Client: The target is a beta family protein from Escherichia coli.

Target sequence: MKKFNYFPIMKTRDAELKAMSKLSSGVFDHIRPIYELTKSRKAKIAPDGDIHRRMLTIKDIQGERPFILDLTSNEKYINDQIRQLVDEKDGYYEWRYFINLYNHLNIIPMIH

Starting binder: ENYNYVLRLDFDDEDFDDFELFDEEFLSEDELEELLKEYDKRTDKTVDKIERIKEIILTYPSPEDVIKEIKKIFKNVEMIPPSEDGSNLIVPIN

The two are predicted to dock like this:
């Protein structure tokens, strides 16, 4: 018997994250999001954006629910943090370290 | 048997890229208020679109029918079937 599962991909811009925060809990019973991590909006405390601000918002949205995490390839939304995470040095050490930093979240990381 | 499909959805709205990239020091309060109104409209549309994806998945048993219906909502959508090599996509195994 075939079962079909669906995984929408979206960037972690303010609009997408706010939309996900407004969804009824029942939506997450039928989809599992793939978040393409982007830098946060520029501010004095984060002049080149800060991906950790996006992660905090994802935590508030997802709670205990599993989600898939990837990195954006769109140059408009990449900062030095993201460039560090895509670095292949030492078997993607920085990516693995980043995922472990958020081990309290139920993250399914994109495999590198 | 589980078949995992990735839905690459186009949520991009070129009119709102500036909201993500702006420097707050160059906007008046009126300009910021106008951008926030457009941000709220985009958010409402995005919520509606995601809710419709749920209803489509529940209504149509085949992936071919699901993608047809999703294409009525999103102009630029790709349904990516499971890849044997798993290159740019995670295919969770239940």
């Amino acid at each position: 018997m075939k079962k079909f599962n669906y995984f929408p991909i979206m960037k972690t811009r303010d609009a997408e994250l706010k939309a996900m925060s407004k969804l009824s809990s029942g939506v997450f019973d039928h989809i599992r999001p793939i978040y393409e991590l982007t830098k946060s909006r520029k501010a004095k405390i984060a002049p080149d954006g800060d991906i950790h601000r996006r992660m905090l918002t994802i935590k508030d949205i997802q709670g205990e629910r599993p989600f898939i995490l990837d990195l954006t390839s769109n140059e408009k939304y990449i900062n030095d943090q993201i460039r560090q995470l895509v670095d292949e040095k030492d078997g993607y050490y920085e990516w693995r370290y980043f995922i472990n930093l958020y081990n309290h979240l139920n993250i399914i990381p994109m495999i590198h | 048997e589980n078949y995992n499909y990735v839905l690459r959805l186009d949520f991009d709205d070129e009119d709102f890229d500036d909201f993500e990239l702006f420097d707050e020091e160059f906007l008046s309060e009126d300009e910021l208020e106008e951008l926030l109104k457009e941000y709220d409209k985009r958010t409402d549309k995005t919520v509606d679109k995601i809710e419709r994806i749920k209803e489509i998945i529940l209504t149509y048993p085949s992936p071919e029918d699901v993608i047809k219906e999703i294409k009525k909502i999103f102009k630029n959508v790709e349904m990516i079937p499971p890849s044997e090599d798993g290159s740019n996509l995670i295919v969770p195994i239940n």

Consultant: Every structure and binding outcome here is a computer prediction rather than a measurement.

Client: In the first trial, does the E1T+L7G+L21H variant hold on to the target more tightly?

Consultant: Seemingly not; its predicted grip loosens. Binder E1, at the tip of the first strand, pairs with the backbone of target K3, which T1 only grazes. G7 keeps its backbone hydrogen bonds but lacks leucine's contact with target Y6. H21 stays against target Y77 and bonds to the backbone of target K76. The strand losses may outweigh that gain.

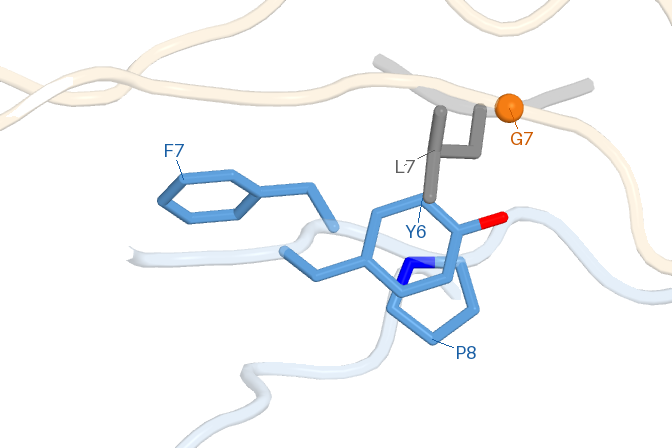
L7G beside target Y6, F7 and P8, with the old side chain gray, the new residue orange and the target blue. The close-ups each come from a single predicted structure, whose polar contacts are dashed; only those that persist from model to model count as bonds in the text.

Client: Would L7F alone strengthen how the binder grips the target?

Consultant: Yes, it strengthens predicted binding. Leucine's side chain meets target Y6, whereas phenylalanine reaches target Y6, F7 and P8 with the same backbone pairing. A broad ring probably covers this aromatic and proline surface better. The L7F design becomes the incumbent.

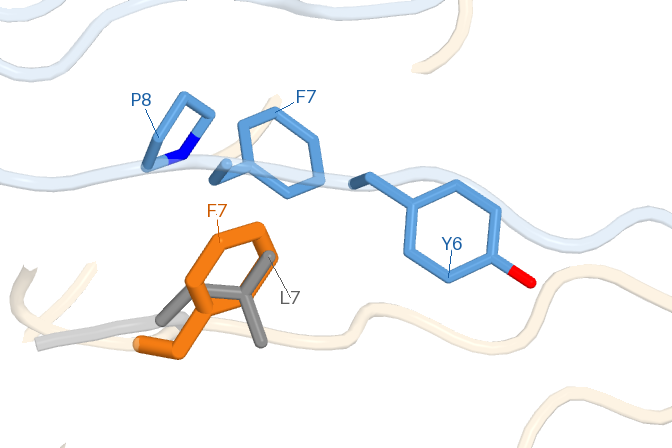
L7F with target Y6, F7 and P8.

Client: How would N4L+V6I+E20L change the interaction?

Consultant: It would weaken it in the model, and the pose shifts. Binder E20, in the first helix, forms a salt bridge with target R54 and a hydrogen bond to the backbone of target D14; leucine can do neither and finds no lasting contact. On the strand, L4 loses asparagine's hydrogen bond to target N5, while I6 trades target F7 for I34. The lost polar bonds are plausible causes.

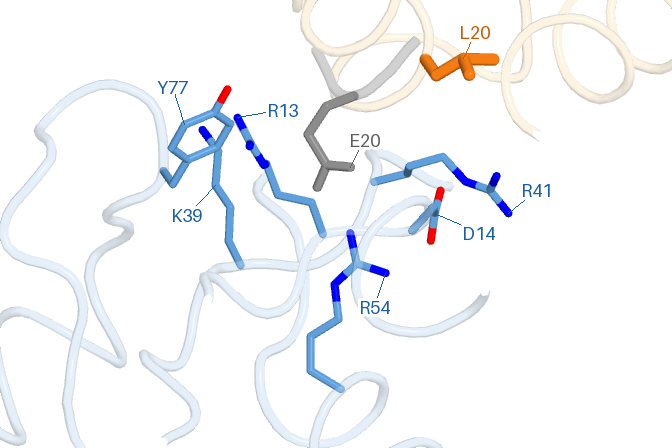
E20L among target R13, D14, R41, R54 and Y77.

Client: Does E1Y+N2Q+L21F make this binder stickier?

Consultant: No, it is predicted to be less sticky. Binder Y1 loses the backbone pairing with target M1 and K3, and Q2 bonds to target K3 instead of N5. F21 lies against target K76 and Y77 just as leucine does, so I suspect the disturbed strand tip.

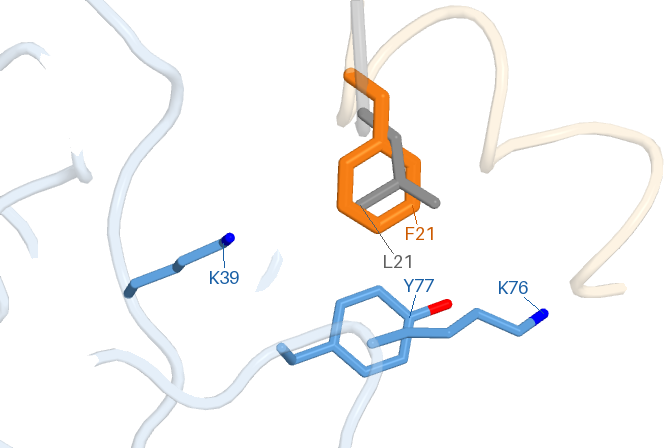
L21F near target K39, K76 and Y77.

Client: Would you expect Y3H+V47F+V91M to destabilise the complex?

Consultant: Yes, it is likely destabilised. Binder Y3 rests against target K2 and F4 and pairs with the backbone of target K3 and N5; histidine only brushes N5, and the strand tip comes unpaired. In the second helix, F47 keeps target K22 but loses A19. Loop residue M91 leaves target F7 for target P109 through H112, which apparently does not compensate.

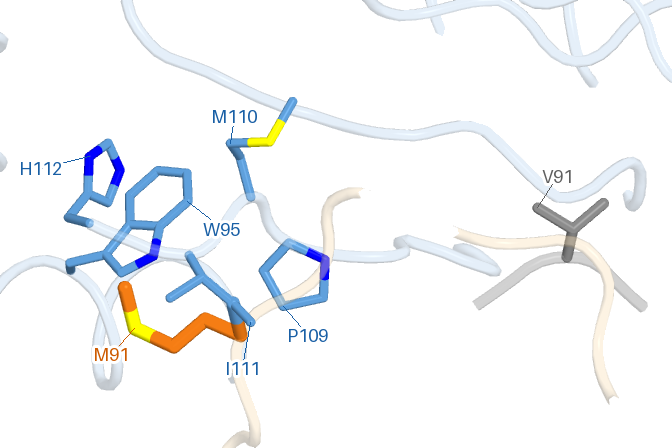
V91M near target P109, M110, I111 and H112, with the old binder laid onto the new pose.

Client: Should I prioritize F7K+F16H+V47A when choosing which binders to make?

Consultant: No, deprioritize it; predicted binding falls sharply. The model cannot place this binder reliably, so there are no new contacts to read. All three replacements remove nonpolar surface: binder F7 covers target Y6 through P8, F16 touches target A15, and V47 meets target A19 and K22. Their combined loss may be too much.

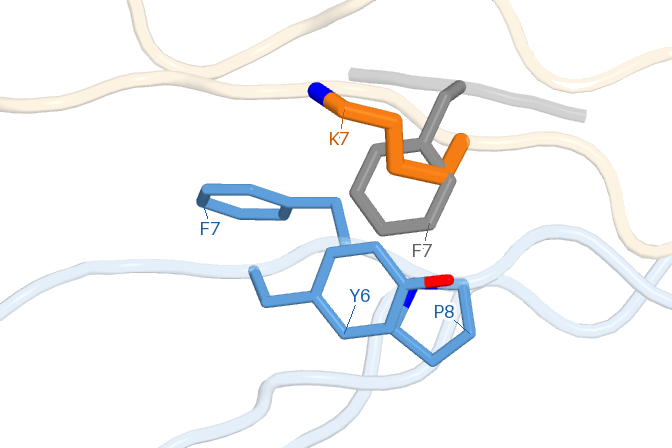
F7K with target Y6, F7 and P8.

Client: Does the N4I+F7W+D44E variant hold on more tightly?

Consultant: Seemingly not; the modelled hold slackens. Binder I4 loses the hydrogen bond to target N5, and the strand tip unpairs. W7 keeps target Y6 and P8 but loses its side-chain contact with target F7. E44, despite having aspartate's charge, drops the salt bridge to target K22. Any of these could contribute.

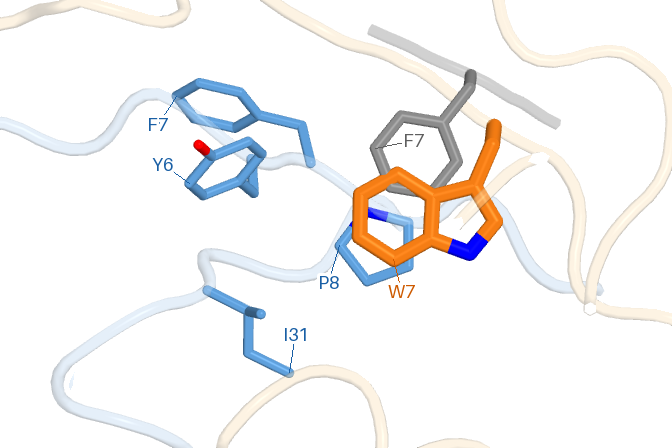
F7W with target Y6, F7, P8 and I31.

Client: Would Y5F strengthen the grip?

Consultant: No, predicted binding stays roughly where it was. Either ring at this binder strand position lies against target F4 and Y6, with the backbone bonded to target N5 and F7. The hydroxyl seems dispensable, and the incumbent keeps Y5.

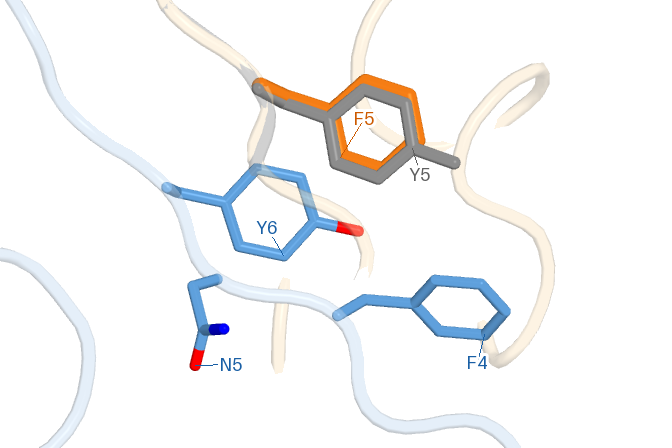
Y5F beside target F4, N5 and Y6.

Client: How would E24Y+K54F+N88Q change the interaction?

Consultant: Its predicted strength likely wouldn't change, though the pose moves. In the second helix, binder K54 meets target G26, V27 and H30; phenylalanine instead reaches a nonpolar patch of target P8, M20, L23, V27 and I31. Loop residue Y24 gives up glutamate's salt bridge to target R41 and backbone bond to target K42. Binder position 88 has no steady partner either way. Gains and losses may cancel, and the incumbent stands.

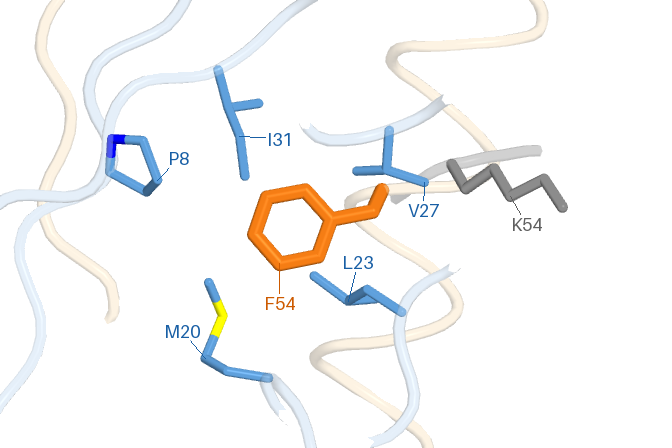
K54F among target P8, M20, L23, V27 and I31, with the old binder laid onto the new pose.

Client: Does T43V+T46L make the binder stickier?

Consultant: Yes, stickier by prediction. Both sit in the binder's second helix, facing a target helix. V43 keeps target K18 and A19 and trades K22 for A15, while L46 keeps target A19. Nonpolar side chains probably suit these alanines better than threonine's hydroxyl does, though I cannot divide the credit. Both join L7F in the incumbent.

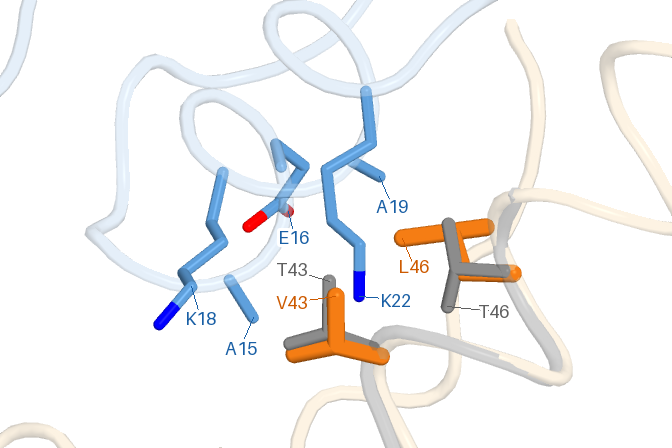
T43V+T46L facing target A15, K18, A19 and K22.

Client: Would you expect Y3L+L9P+L21F to destabilise the complex?

Consultant: No, the complex is likely stabilised. Binder L3 preserves tyrosine's contacts with target K2 and F4, along with its backbone pairing. F21 settles against target K76 and Y77, where the incumbent's leucine only skims K76. P9 loses contact with target P8 and the backbone bond to target I9, so it may merely be tolerated. All three are carried forward.

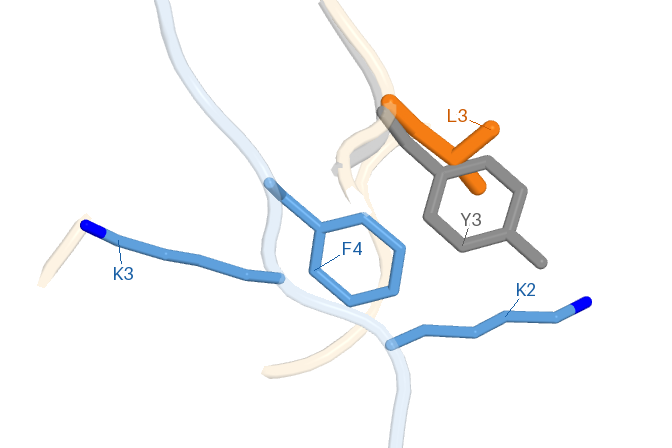
Y3L beside target K2, K3 and F4.

Client: Should I prioritize going back with L3Y alone?

Consultant: No, deprioritize it; predicted binding falls. Tyrosine loses leucine's hold on target K2 through F4 and only grazes target N5, while binder E1 and N2 lose their hydrogen bonds. This isolates leucine as the better residue here in the incumbent.

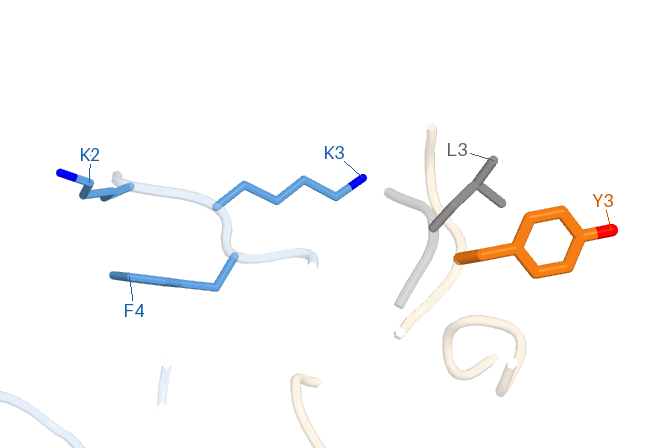
L3Y with target K2, K3 and F4.

Client: Does the L3Y+F11Y+L58P variant hold on more tightly?

Consultant: Seemingly not; its computed grip loosens. This time binder Y3 keeps leucine's contacts, so an unpaired strand cannot be a general explanation for tyrosine's showing. Loop residue Y11 keeps target M10 and E16 and adds a hydrogen bond to E16. P58 still touches target H30, though proline could strain the second helix. The contacts don't explain the drop.

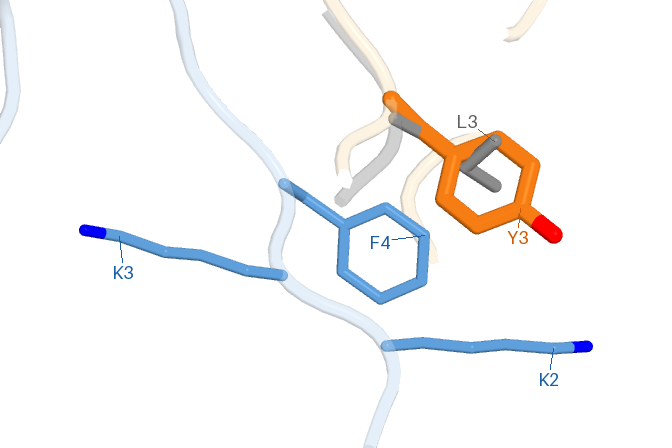
L3Y near target K2, K3 and F4.

Client: Would F11Y+F16Y strengthen the grip?

Consultant: No, it weakens the predicted grip. Binder Y11 keeps target M10 and E16 and bonds to the backbone of target K11; Y16, in the first helix, stays against target A15. Elsewhere, binder D40 loses its salt bridge to target K18, and binder D17 its packing against target Y77. The added hydroxyls may unsettle the surrounding fit.

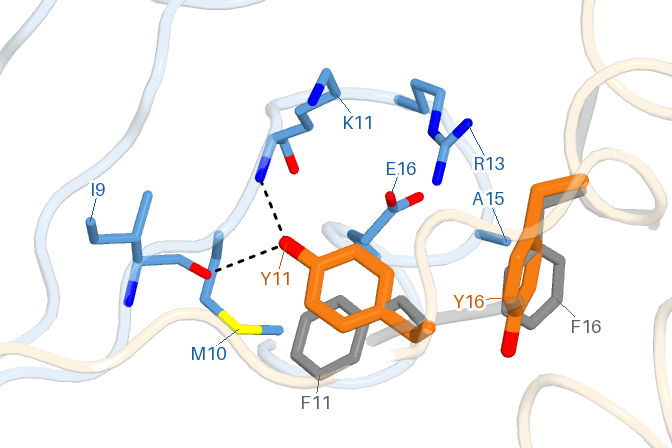
F11Y+F16Y near target M10, K11, A15 and E16.

Client: How would N4I alone change the interaction?

Consultant: The model says it would weaken it. Isoleucine still touches target F7 but cannot make asparagine's side-chain hydrogen bond to target N5, and binder E1 and L3 lose their pairing with target K3. That bond may help anchor the strand, which fits both earlier trials with a nonpolar residue here.

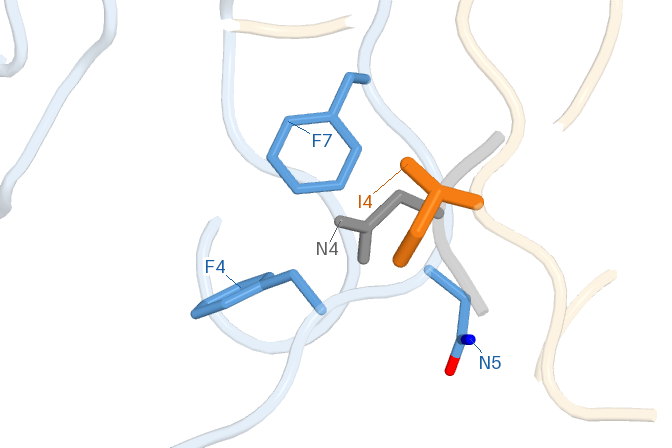
N4I with target F4, N5 and F7.

Client: Does L3Y+F16Y make the binder stickier?

Consultant: No, less sticky in the prediction. Binder Y3 retains leucine's contacts, but Y16 leaves target A15, and binder F11 moves from target M10 to A15. Since L3Y is unfavorable by itself, I cannot say how much F16Y costs.

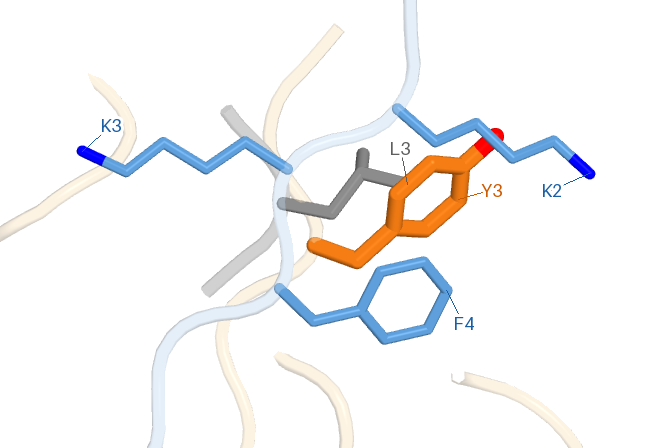
L3Y alongside target K2, K3 and F4.

Client: Would you expect F19Y+F21D to destabilise the complex?

Consultant: Yes, it is likely destabilised by a wide margin, and the pose shifts. In the first helix, binder F21 lies against target K76 and Y77; aspartate abandons both and only skims target R41 and K42. The backbone bond at binder position 19 moves from target R41 to D14, and the strand tip unpairs. Losing the ring at 21 is a plausible cause, but it is not isolated.

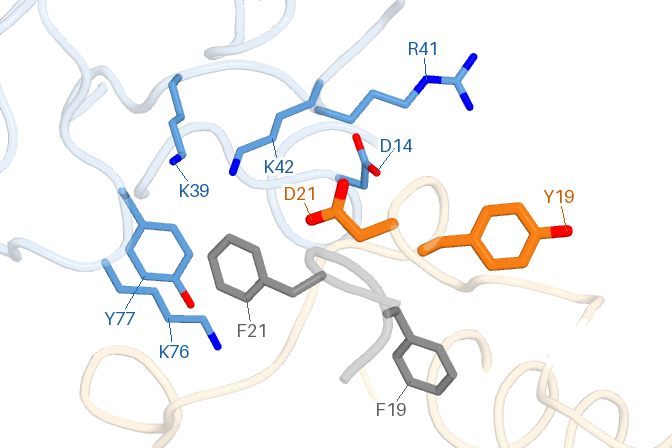
F19Y+F21D near target D14, R41, K42, K76 and Y77.

Client: Which design is best overall?

Consultant: The incumbent, carrying Y3L+L7F+L9P+L21F+T43V+T46L. It is predicted to bind far better than the start, with a confidently modelled interface.

Final binder: ENLNYVFRPDFDDEDFDDFEFFDEEFLSEDELEELLKEYDKRVDKLVDKIERIKEIILTYPSPEDVIKEIKKIFKNVEMIPPSEDGSNLIVPIN

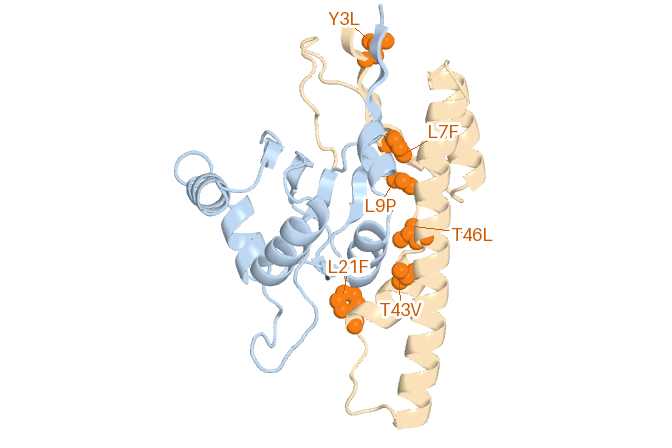
The whole final complex, with the target pale blue, the binder pale orange and side chains that differ from the start as orange spheres.

Client: What does this target want from a binder?

Consultant: The predictions favor a first strand paired with the target's backbone from M1 to I9. Single replacements give the firmest evidence: in the binder, leucine over tyrosine at 3, asparagine over isoleucine at 4, either tyrosine or phenylalanine at 5, and phenylalanine over leucine at 7.

Combined replacements suggest nonpolar binder residues at 43, 46 and 47 around target A19, and phenylalanine at 21 against target K76 and Y77. The favored design also keeps binder F11 and F16, and pairs acids with the target's basic residues: binder D17 with R13 and K76, E20 with R54, D40 with K18, and D44 with K22.

The predictions argue against unpairing the strand tip or stripping those salt bridges. In the combinations tried, they also disfavor glycine, lysine or tryptophan at binder position 7, tyrosine at 11 or 16, and aspartate at 21.